The starting design was a helical minibinder of 65 residues, set against a bacterial protein containing a dihydrofolate reductase (DHFR) domain.

Target sequence: MERPKIIAIAACSIDGFIARADDELISWSSKEDKRLFAEETRKARVVIMGSRTFQTLPRPLDSRLNIILTSHTQDCTDIPGQLEFINLLPEQVAHELGRRNFQTAFVCGGARTYTEFLKMQLLDELWLTVEPVIFGKGIAIFNETVYGVANRLIDTRQLNRDTVHLRYQVLYGQH

Starting binder: EEKDALRFMLRLAIKEFQEEEGFLGTDEEAVRKFRKWAKKKGLLNALMFTEEEILAVMKKVKEEQ

Modelled complex:
């Protein structure tokens, strides 16, 4: 089986930040974004995230296999079907999910994880919910300079009066 | 068990806390400082544990030193 389609999904401020710089607890994304996130990731049945992002969740996301990327797998305890701690490169994760017959997988953060998948040319789509807030400073979705990666808009949806959801196909143009 | 898997993440957070802040004061003071630090960092997983559970993991981290 071919690797799954891999979609990066994030909420961001109008000025492009997925989090404030100071690790605030206050949730700022809309309920409509949260509902869309839950609905779509449940359809895929698998989410991929870095260990820091997982630490911001009170528990694994229910009804989905949670794949946590970490170099610290010593003494990890997996929960079959729910939670796996993996020290693999993004390519290897994609391959393994293909072997397990997943058709779609979501990368849910953080910036390092989004960036690693993008650099390996493994992100097929980017889904962004733009919330009506300006942070001024914060954590960008991609945490390294990447060579200008073009995207094609494939869907736009207004989630509420002030929140827009955008879906892009990532275009890898190097030959 | 879910809690066993999550305890690993708590252990990592406690090690990070030790490196940044240290284990200063009484055990109770260190646990409270850890919880405050974790709250500032948005580490909601760690906050699902009781102070007794955090202390038990903190003692194990100390013993590894």
């Amino acid at each position: 089986m071919e690797r799954p389609k891999i979609i990066a999904i994030a909420a961001c401020s109008i000025d492009g930040f997925i989090a404030r710089a100071d690790d605030e607890l206050i949730s700022w994304s809309s309920k409509e974004d949260k509902r869309l996130f839950a609905e779509e990731t449940r359809k895929a049945r698998v989410v991929i995230m870095g260990s820091r992002t997982f630490q911001t969740l009170p528990r694994p996301l229910d009804s989905r296999l949670n794949i946590i990327l970490t170099s610290h797998t010593q003494d990890c305890t997996d929960i079959p079907g729910q939670l796996e701690f993996i020290n693999l490169l993004p390519e290897q994760v994609a391959h393994e999910l293909g072997r397990r017959n997943f058709q779609t997988a979501f990368v849910c953060g953080g910036a390092r994880t989004y960036t690693e998948f993008l650099k390996m040319q493994l992100l097929d789509e980017l889904w962004l919910t733009v919330e009506p807030v300006i942070f001024g400073k914060g954590i960008a979705i991609f945490n390294e300079t990447v060579y200008g990666v073009a995207n094609r808009l494939i869907d736009t949806r207004q989630l509420n009066r002030d929140t827009v959801h955008l879906r892009y196909q990532v275009l890898y143009g190097q030959h | 068990e879910e809690k066993d898997a999550l305890r690993f993440m708590l252990r990592l957070a406690i090690k990070e806390f030790q490196e940044e802040e240290g284990f200063l004061g009484t055990d109770e003071e260190a646990v409270r400082k850890f919880r405050k630090w974790a709250k500032k960092k948005g580490l909601l997983n760690a906050l699902m544990f009781t102070e007794e559970e955090i202390l038990a993991v903190m003692k194990k981290v100390k013993e590894e030193q």

The binder's first helix lay across target F54, H72, I79 and F85, with salt bridges from binder R11 to target D75 and from binder E16 to target R52. The start of its third helix formed backbone hydrogen bonds with target Q55 and L57. Nothing here was measured: the structures and all effects on binding came from a prediction model and are presumably reasonable guesses. Every mutation was in the binder, and each variant was compared with the parent sequence, the best design up to that point.

The first variant changed L to F at position 6, F to Y at position 8 and E to H at position 16. L6 had touched target F54, F8 had rested on target H72, C76 and F85, and E16 had paired with target R52. Computed binding fell sharply, and the model could not place the binder reliably. Crowding by the larger side chains or loss of the charge pair could have been responsible.

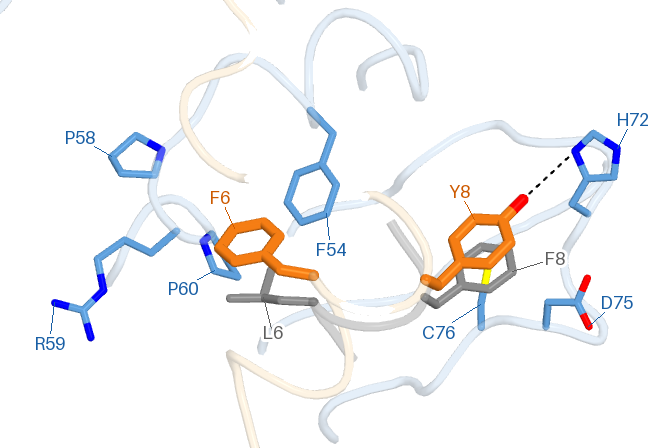
F to Y at position 8 and L to F at position 6 near target F54, H72 and C76, with old side chains gray, new ones orange and target residues blue. Each close-up shows one of several predicted models, with close polar atoms joined by dashes; the text follows the consensus of the predictions, so the two can differ.

The next variant combined M to E at position 9 with K to Q at position 39. M9 had nestled among target S51, F54, Q55 and F85, while K39 had no lasting contact. Computed binding went far down, leaving no dependable pose. The likelier cause was the charge at position 9, since burying a carboxylate beside aromatic rings means stripping away its water.

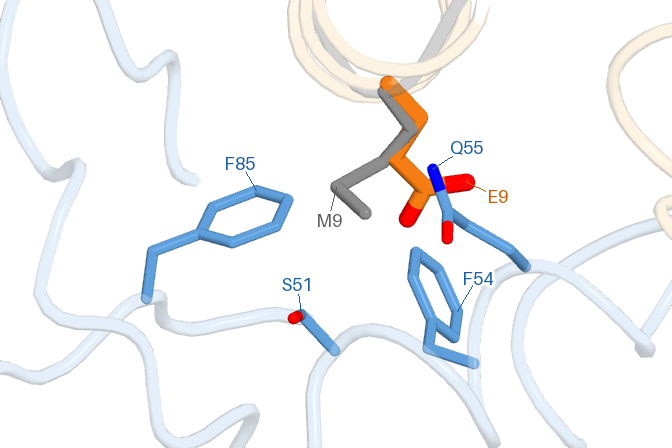
M to E at position 9, overlaid on the parent pose, with target S51, F54, Q55 and F85.

Around the start of the third helix came G to E at position 42, L to Q at position 44 and N to Y at position 45. G42 had grazed target D23, L25, Q55 and T56. L44 had covered target T56 and P58, and both it and N45 had bonded to the target's backbone. The result was a steep drop in computed binding and an uncertain placement. This close approach may have had little room for larger residues at 42 or 45.

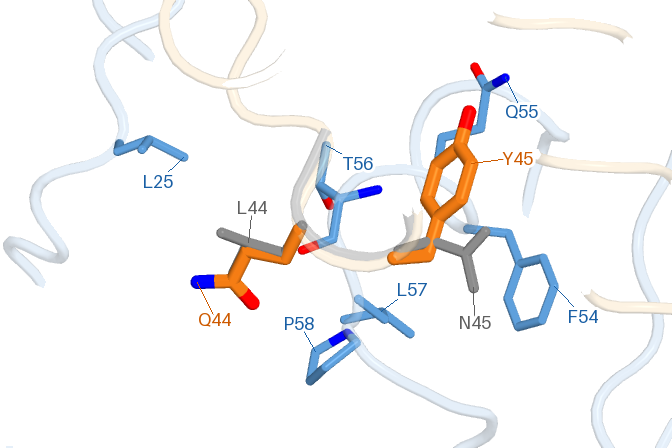
N to Y at position 45 and L to Q at position 44, overlaid on the parent pose, with target Q55, T56 and P58.

Another variant carried E to Y at position 2, L to I at position 6 and G to A at position 42. E2 had touched only target I79, L6 had met target F54, and G42 had skimmed the surface. Computed binding went up, and this became the parent sequence. Y2 spread over target F54, P58, R59, P60, I79 and L83 and hydrogen-bonded to the backbone of P58. I6 and A42 changed little, while binder N45 gained a hydrogen bond to the backbone of target F54. Tyrosine probably contributed most, its ring covering a largely nonpolar patch, though it was not tested alone.

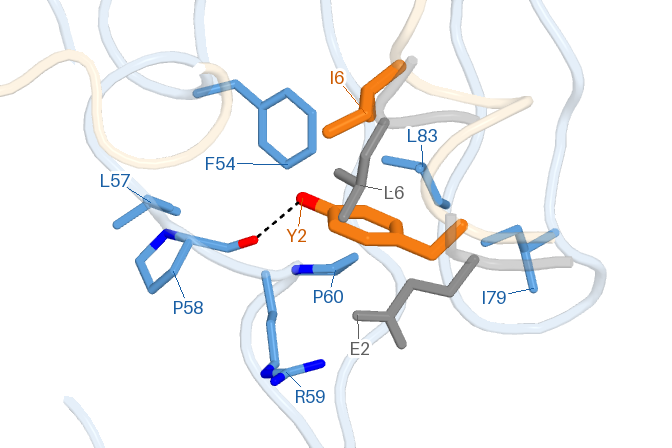
E to Y at position 2 and L to I at position 6, with target F54, P58, P60, I79 and L83.

F to M at position 8 was then paired with A to E at position 42. F8 had lain against target C76 and F85, and A42 had brushed target L25, Q55 and T56. Computed binding dropped heavily, and no convincing pose emerged. Methionine may have been a poor substitute for a flat ring, or glutamate may have been repelled by nearby target D23.

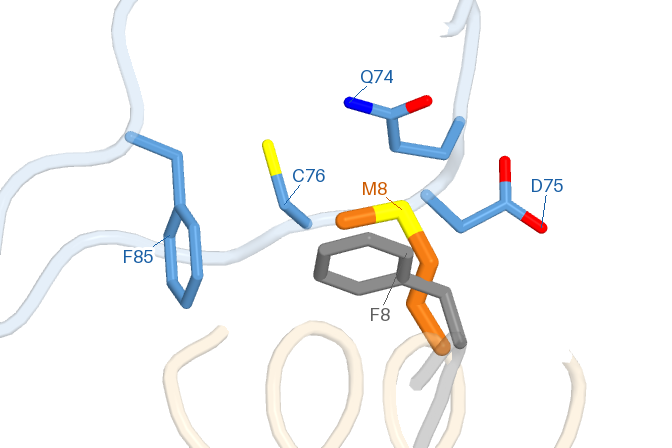
F to M at position 8, overlaid on the parent pose, with target D75, C76 and F85.

Next came D to S at position 27, a loop site with no persistent target contact, and M to V at position 48, which touched target P58. Computed binding rose, and both mutations joined the parent sequence. S27 stayed clear of the target and V48 still met P58, so the contacts did not explain the gain.

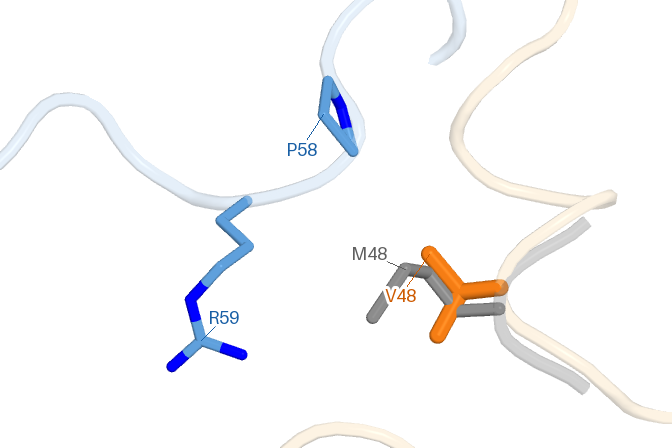
M to V at position 48, with target P58 and R59.

The following variant changed R to L at position 11 and L to I at position 44. R11 had paired with target D75, and L44 had touched target L25, T56 and P58. Computed binding went down. L11 found no stable partner, I44 exchanged target L25 for L57, and binder F8 lost touch with target C76. The missing salt bridge was a plausible cause, as was the altered packing at 44.

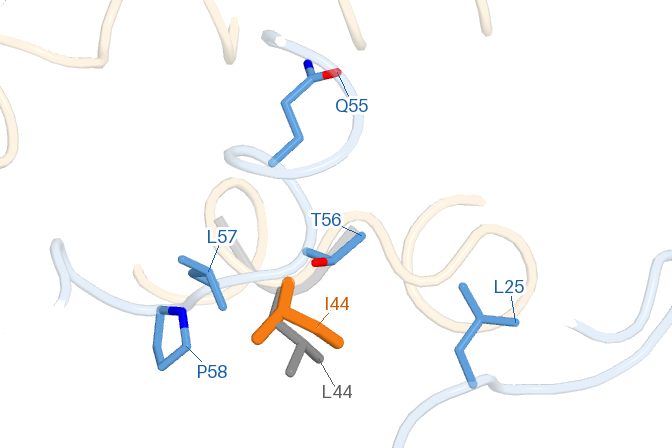
L to I at position 44, with target L25, T56, L57 and P58.

A to P at position 5, L to K at position 12 and A to S at position 42 were tried together. The old residues had touched target T77 and I79, target H72, and target L25, respectively. A large fall in computed binding followed, with no trustworthy placement. Proline lacks a backbone NH and could have distorted the first helix, while the other mutations made nonpolar contact points polar.

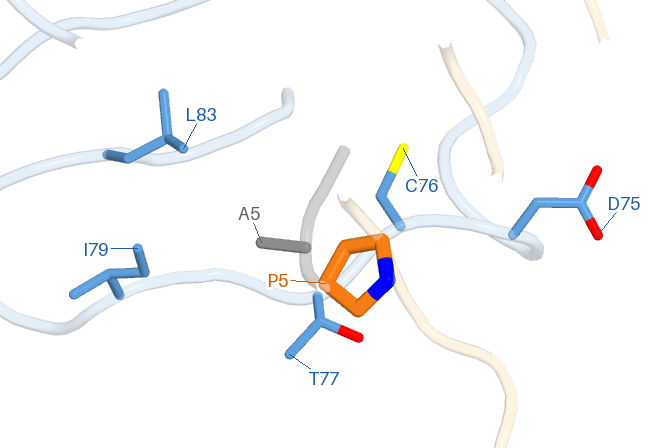
A to P at position 5, overlaid on the parent pose, with target T77, I79 and L83.

Another pair was R to H at position 11 and N to V at position 45. R11 had reached target D75, while N45 had lain against target Q55 and bonded to its backbone. Computed binding went down a long way. H11 made no lasting contact, V45 kept the backbone bond and packing with Q55, and binder M9 lost target S51. Histidine was probably too short and too weakly charged to replace arginine. Valine's branching may also have suited the helix start poorly.

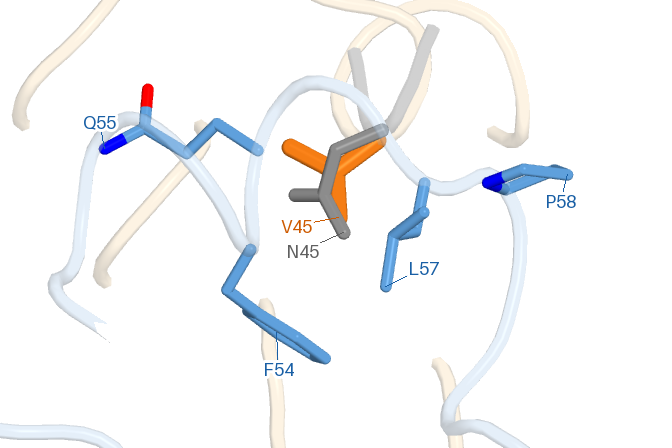
N to V at position 45, with target F54, Q55, L57 and P58.

The next variant made Y to E at position 2, R to K at position 11 and A to G at position 42. Y2 had covered target F54 and P58 through P60, R11 had paired with target D75, and A42 had touched target L25. Computed binding declined. E2 reached only P60 and lost the hydrogen bond to P58, and G42 merely grazed target Q55 and T56. Because K11 kept the salt bridge, the lost packing at 2 and 42 seemed the likelier explanation.

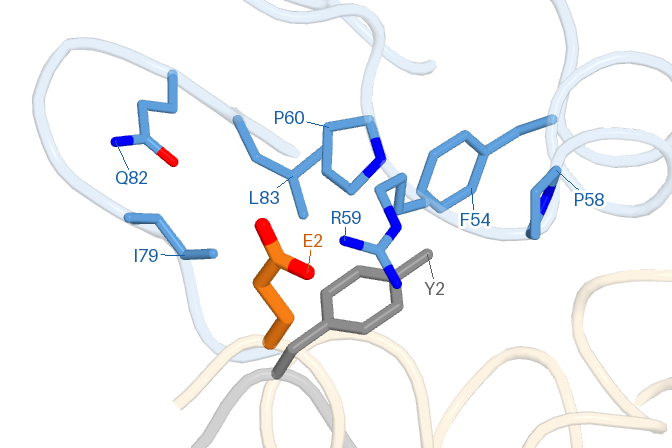
Y to E at position 2, with target F54, P58, R59 and P60.

K to E at position 39, L to N at position 43 and L to Q at position 44 followed. In this parent, K39 had touched target L25, L43 had leaned on target R52 and Q55, and L44 had covered target L25, T56 and P58. Computed binding was lower. E39 lost its contact and N43 kept only Q55, whereas Q44 retained leucine's partners and added target L57. Polar amides probably gained less than leucine from being buried there.

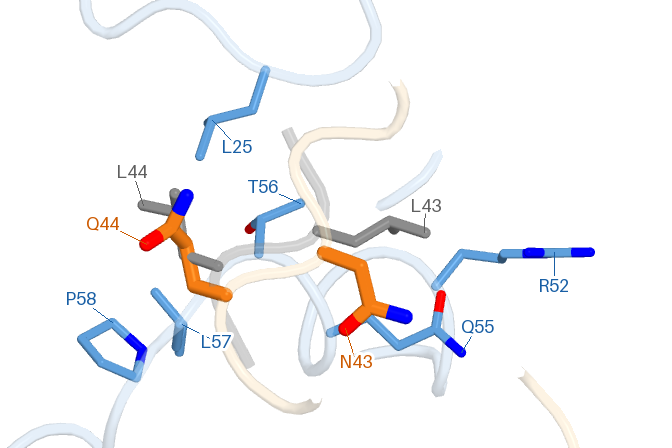
L to Q at position 44 and L to N at position 43, with target L25, R52, Q55 and P58.

A further variant combined Y to I at position 2, F to N at position 8 and A to F at position 42. Y2 had occupied the patch around target P58, F8 had contacted target H72, D75, C76 and F85, and A42 had met target L25. Computed binding plunged, and the pose became unreliable. Removing the rings from broad contacts while adding one to a tight loop offered several possible causes.

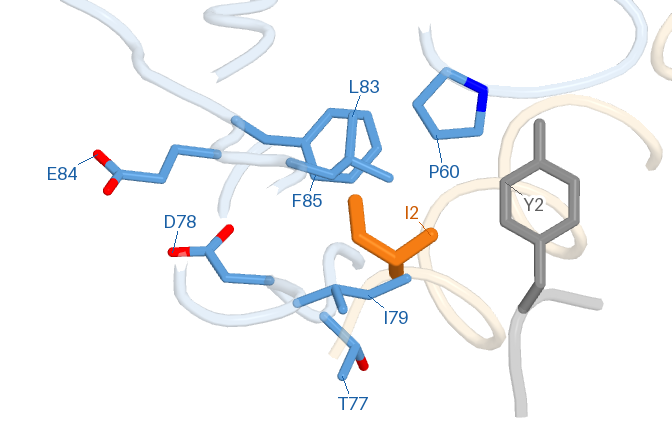
Y to I at position 2, overlaid on the parent pose, with target P60, I79 and L83.

Then came M to L at position 9, E to K at position 19 and L to Y at position 43. M9 had sat among target S51, F54, Q55 and F85, E19 had no regular partner, and L43 had touched target R52 and Q55. Computed binding went up, and all three mutations were carried forward. L9 packed against F54 and Q55, its backbone hydrogen-bonding to Q55. Y43 kept leucine's partners, and K19 stayed off the target. Target R52 gave up its salt bridge with binder E16 and bonded to the backbone of binder K41 and A42. Tyrosine may have helped hold that arginine against the loop, but no mutation was isolated.

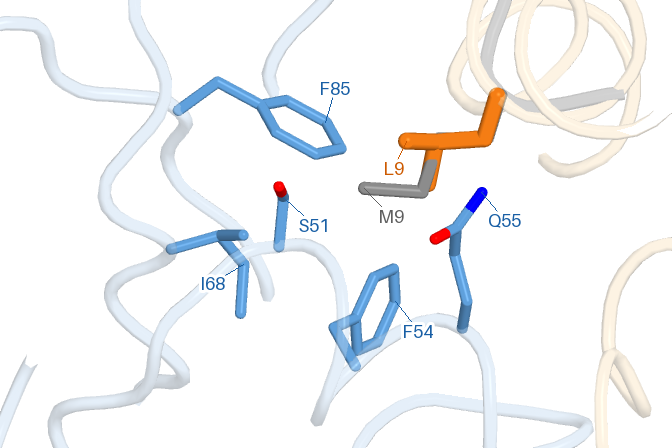
M to L at position 9, with target S51, F54, Q55 and F85.

The next variant changed Y to H at position 2, L to Y at position 12 and Y to N at position 43. Y2 had stretched from target P58 to L83, L12 had touched target H72, and Y43 had lain on target R52 and Q55. Computed binding fell steeply, with no well-defined pose. The smaller, more polar residues at 2 and 43 presumably covered less surface, and tyrosine may have crowded H72.

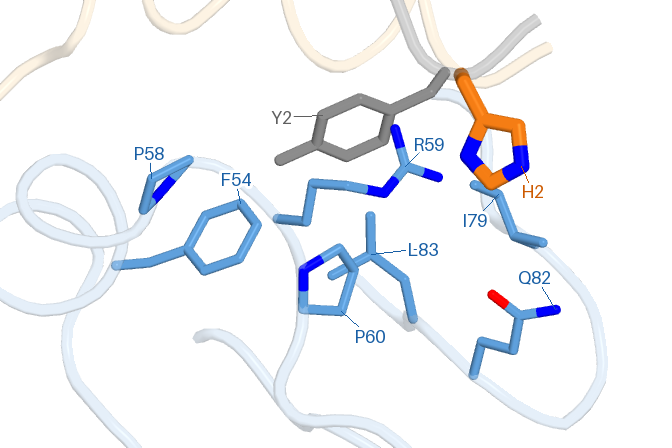
Y to H at position 2, overlaid on the parent pose, with target F54, P58, P60 and L83.

Y to R at position 2 was tested with L to M at position 12 and A to G at position 42. Y2 and L12 had the contacts just described, while A42 had touched target L25 and bonded through its backbone to target D23 and R52. Here too computed binding went far down, and the placement was doubtful. Arginine may have been repelled by target R59, and glycine may have loosened the loop.

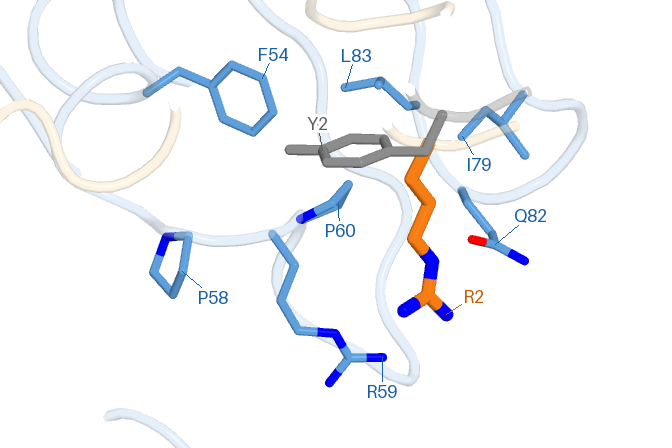
Y to R at position 2, with target F54, P58, R59 and P60.

Another variant joined R to L at position 11 with L to K at position 44. R11 had paired with target D75, and L44 had rested on target L25, T56 and P58. Computed binding decreased. L11 again had no partner, and K44 kept its backbone bond to target Q55 but traded L25 for L57. Binder F8 lost target F85, while binder K41 and A42 lost their links to target D23 and R52, respectively. As with the earlier leucine at 11, the costs at the two positions could not be separated.

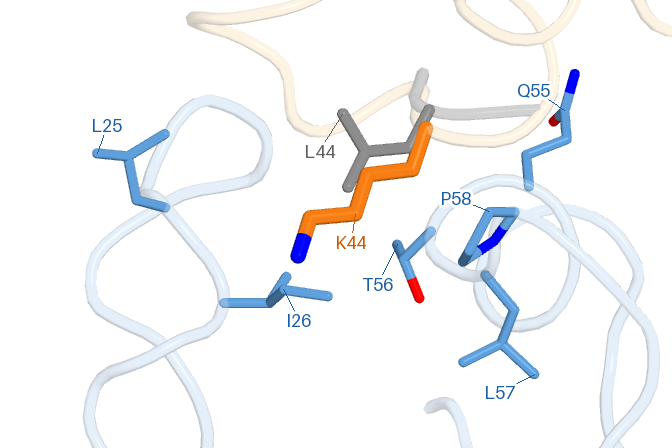
L to K at position 44, with target L25, T56, L57 and P58.

The best design overall carried Y2, I6, L9, K19, S27, A42, Y43 and V48. Its computed binding was far above that of the starting design, and its interface was predicted with confidence.

Final binder: EYKDAIRFLLRLAIKEFQKEEGFLGTSEEAVRKFRKWAKKKAYLNALVFTEEEILAVMKKVKEEQ

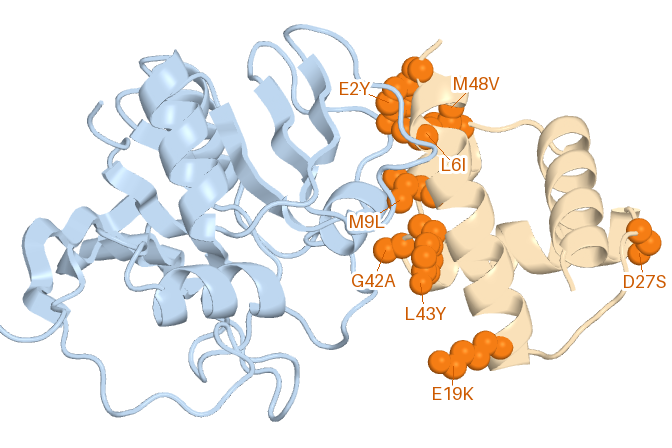
The final complex, with the target pale blue, the binder pale orange and side chains that differ from the start as orange spheres.

Since mutations always came in groups, the preferences at individual positions remained inferences. Along the binder's first helix, the predictions favored tyrosine at 2 for the patch around target P58 and P60, aliphatic residues at 6 and 9 against target F54, and phenylalanine at 8 against target C76 and F85. The best design also kept alanine at 5, leucine at 12 and a long positive side chain at 11 for target D75.

Around the third helix, the predictions favored a small alanine at 42, tyrosine at 43 over target R52 and Q55, leucine at 44, asparagine at 45 and valine at 48, with backbone hydrogen bonds to target Q55 preserved. They argued against proline in the first helix, charged or small polar residues at the nonpolar contacts, bulky or acidic residues at 42, and giving up the salt bridge to target D75.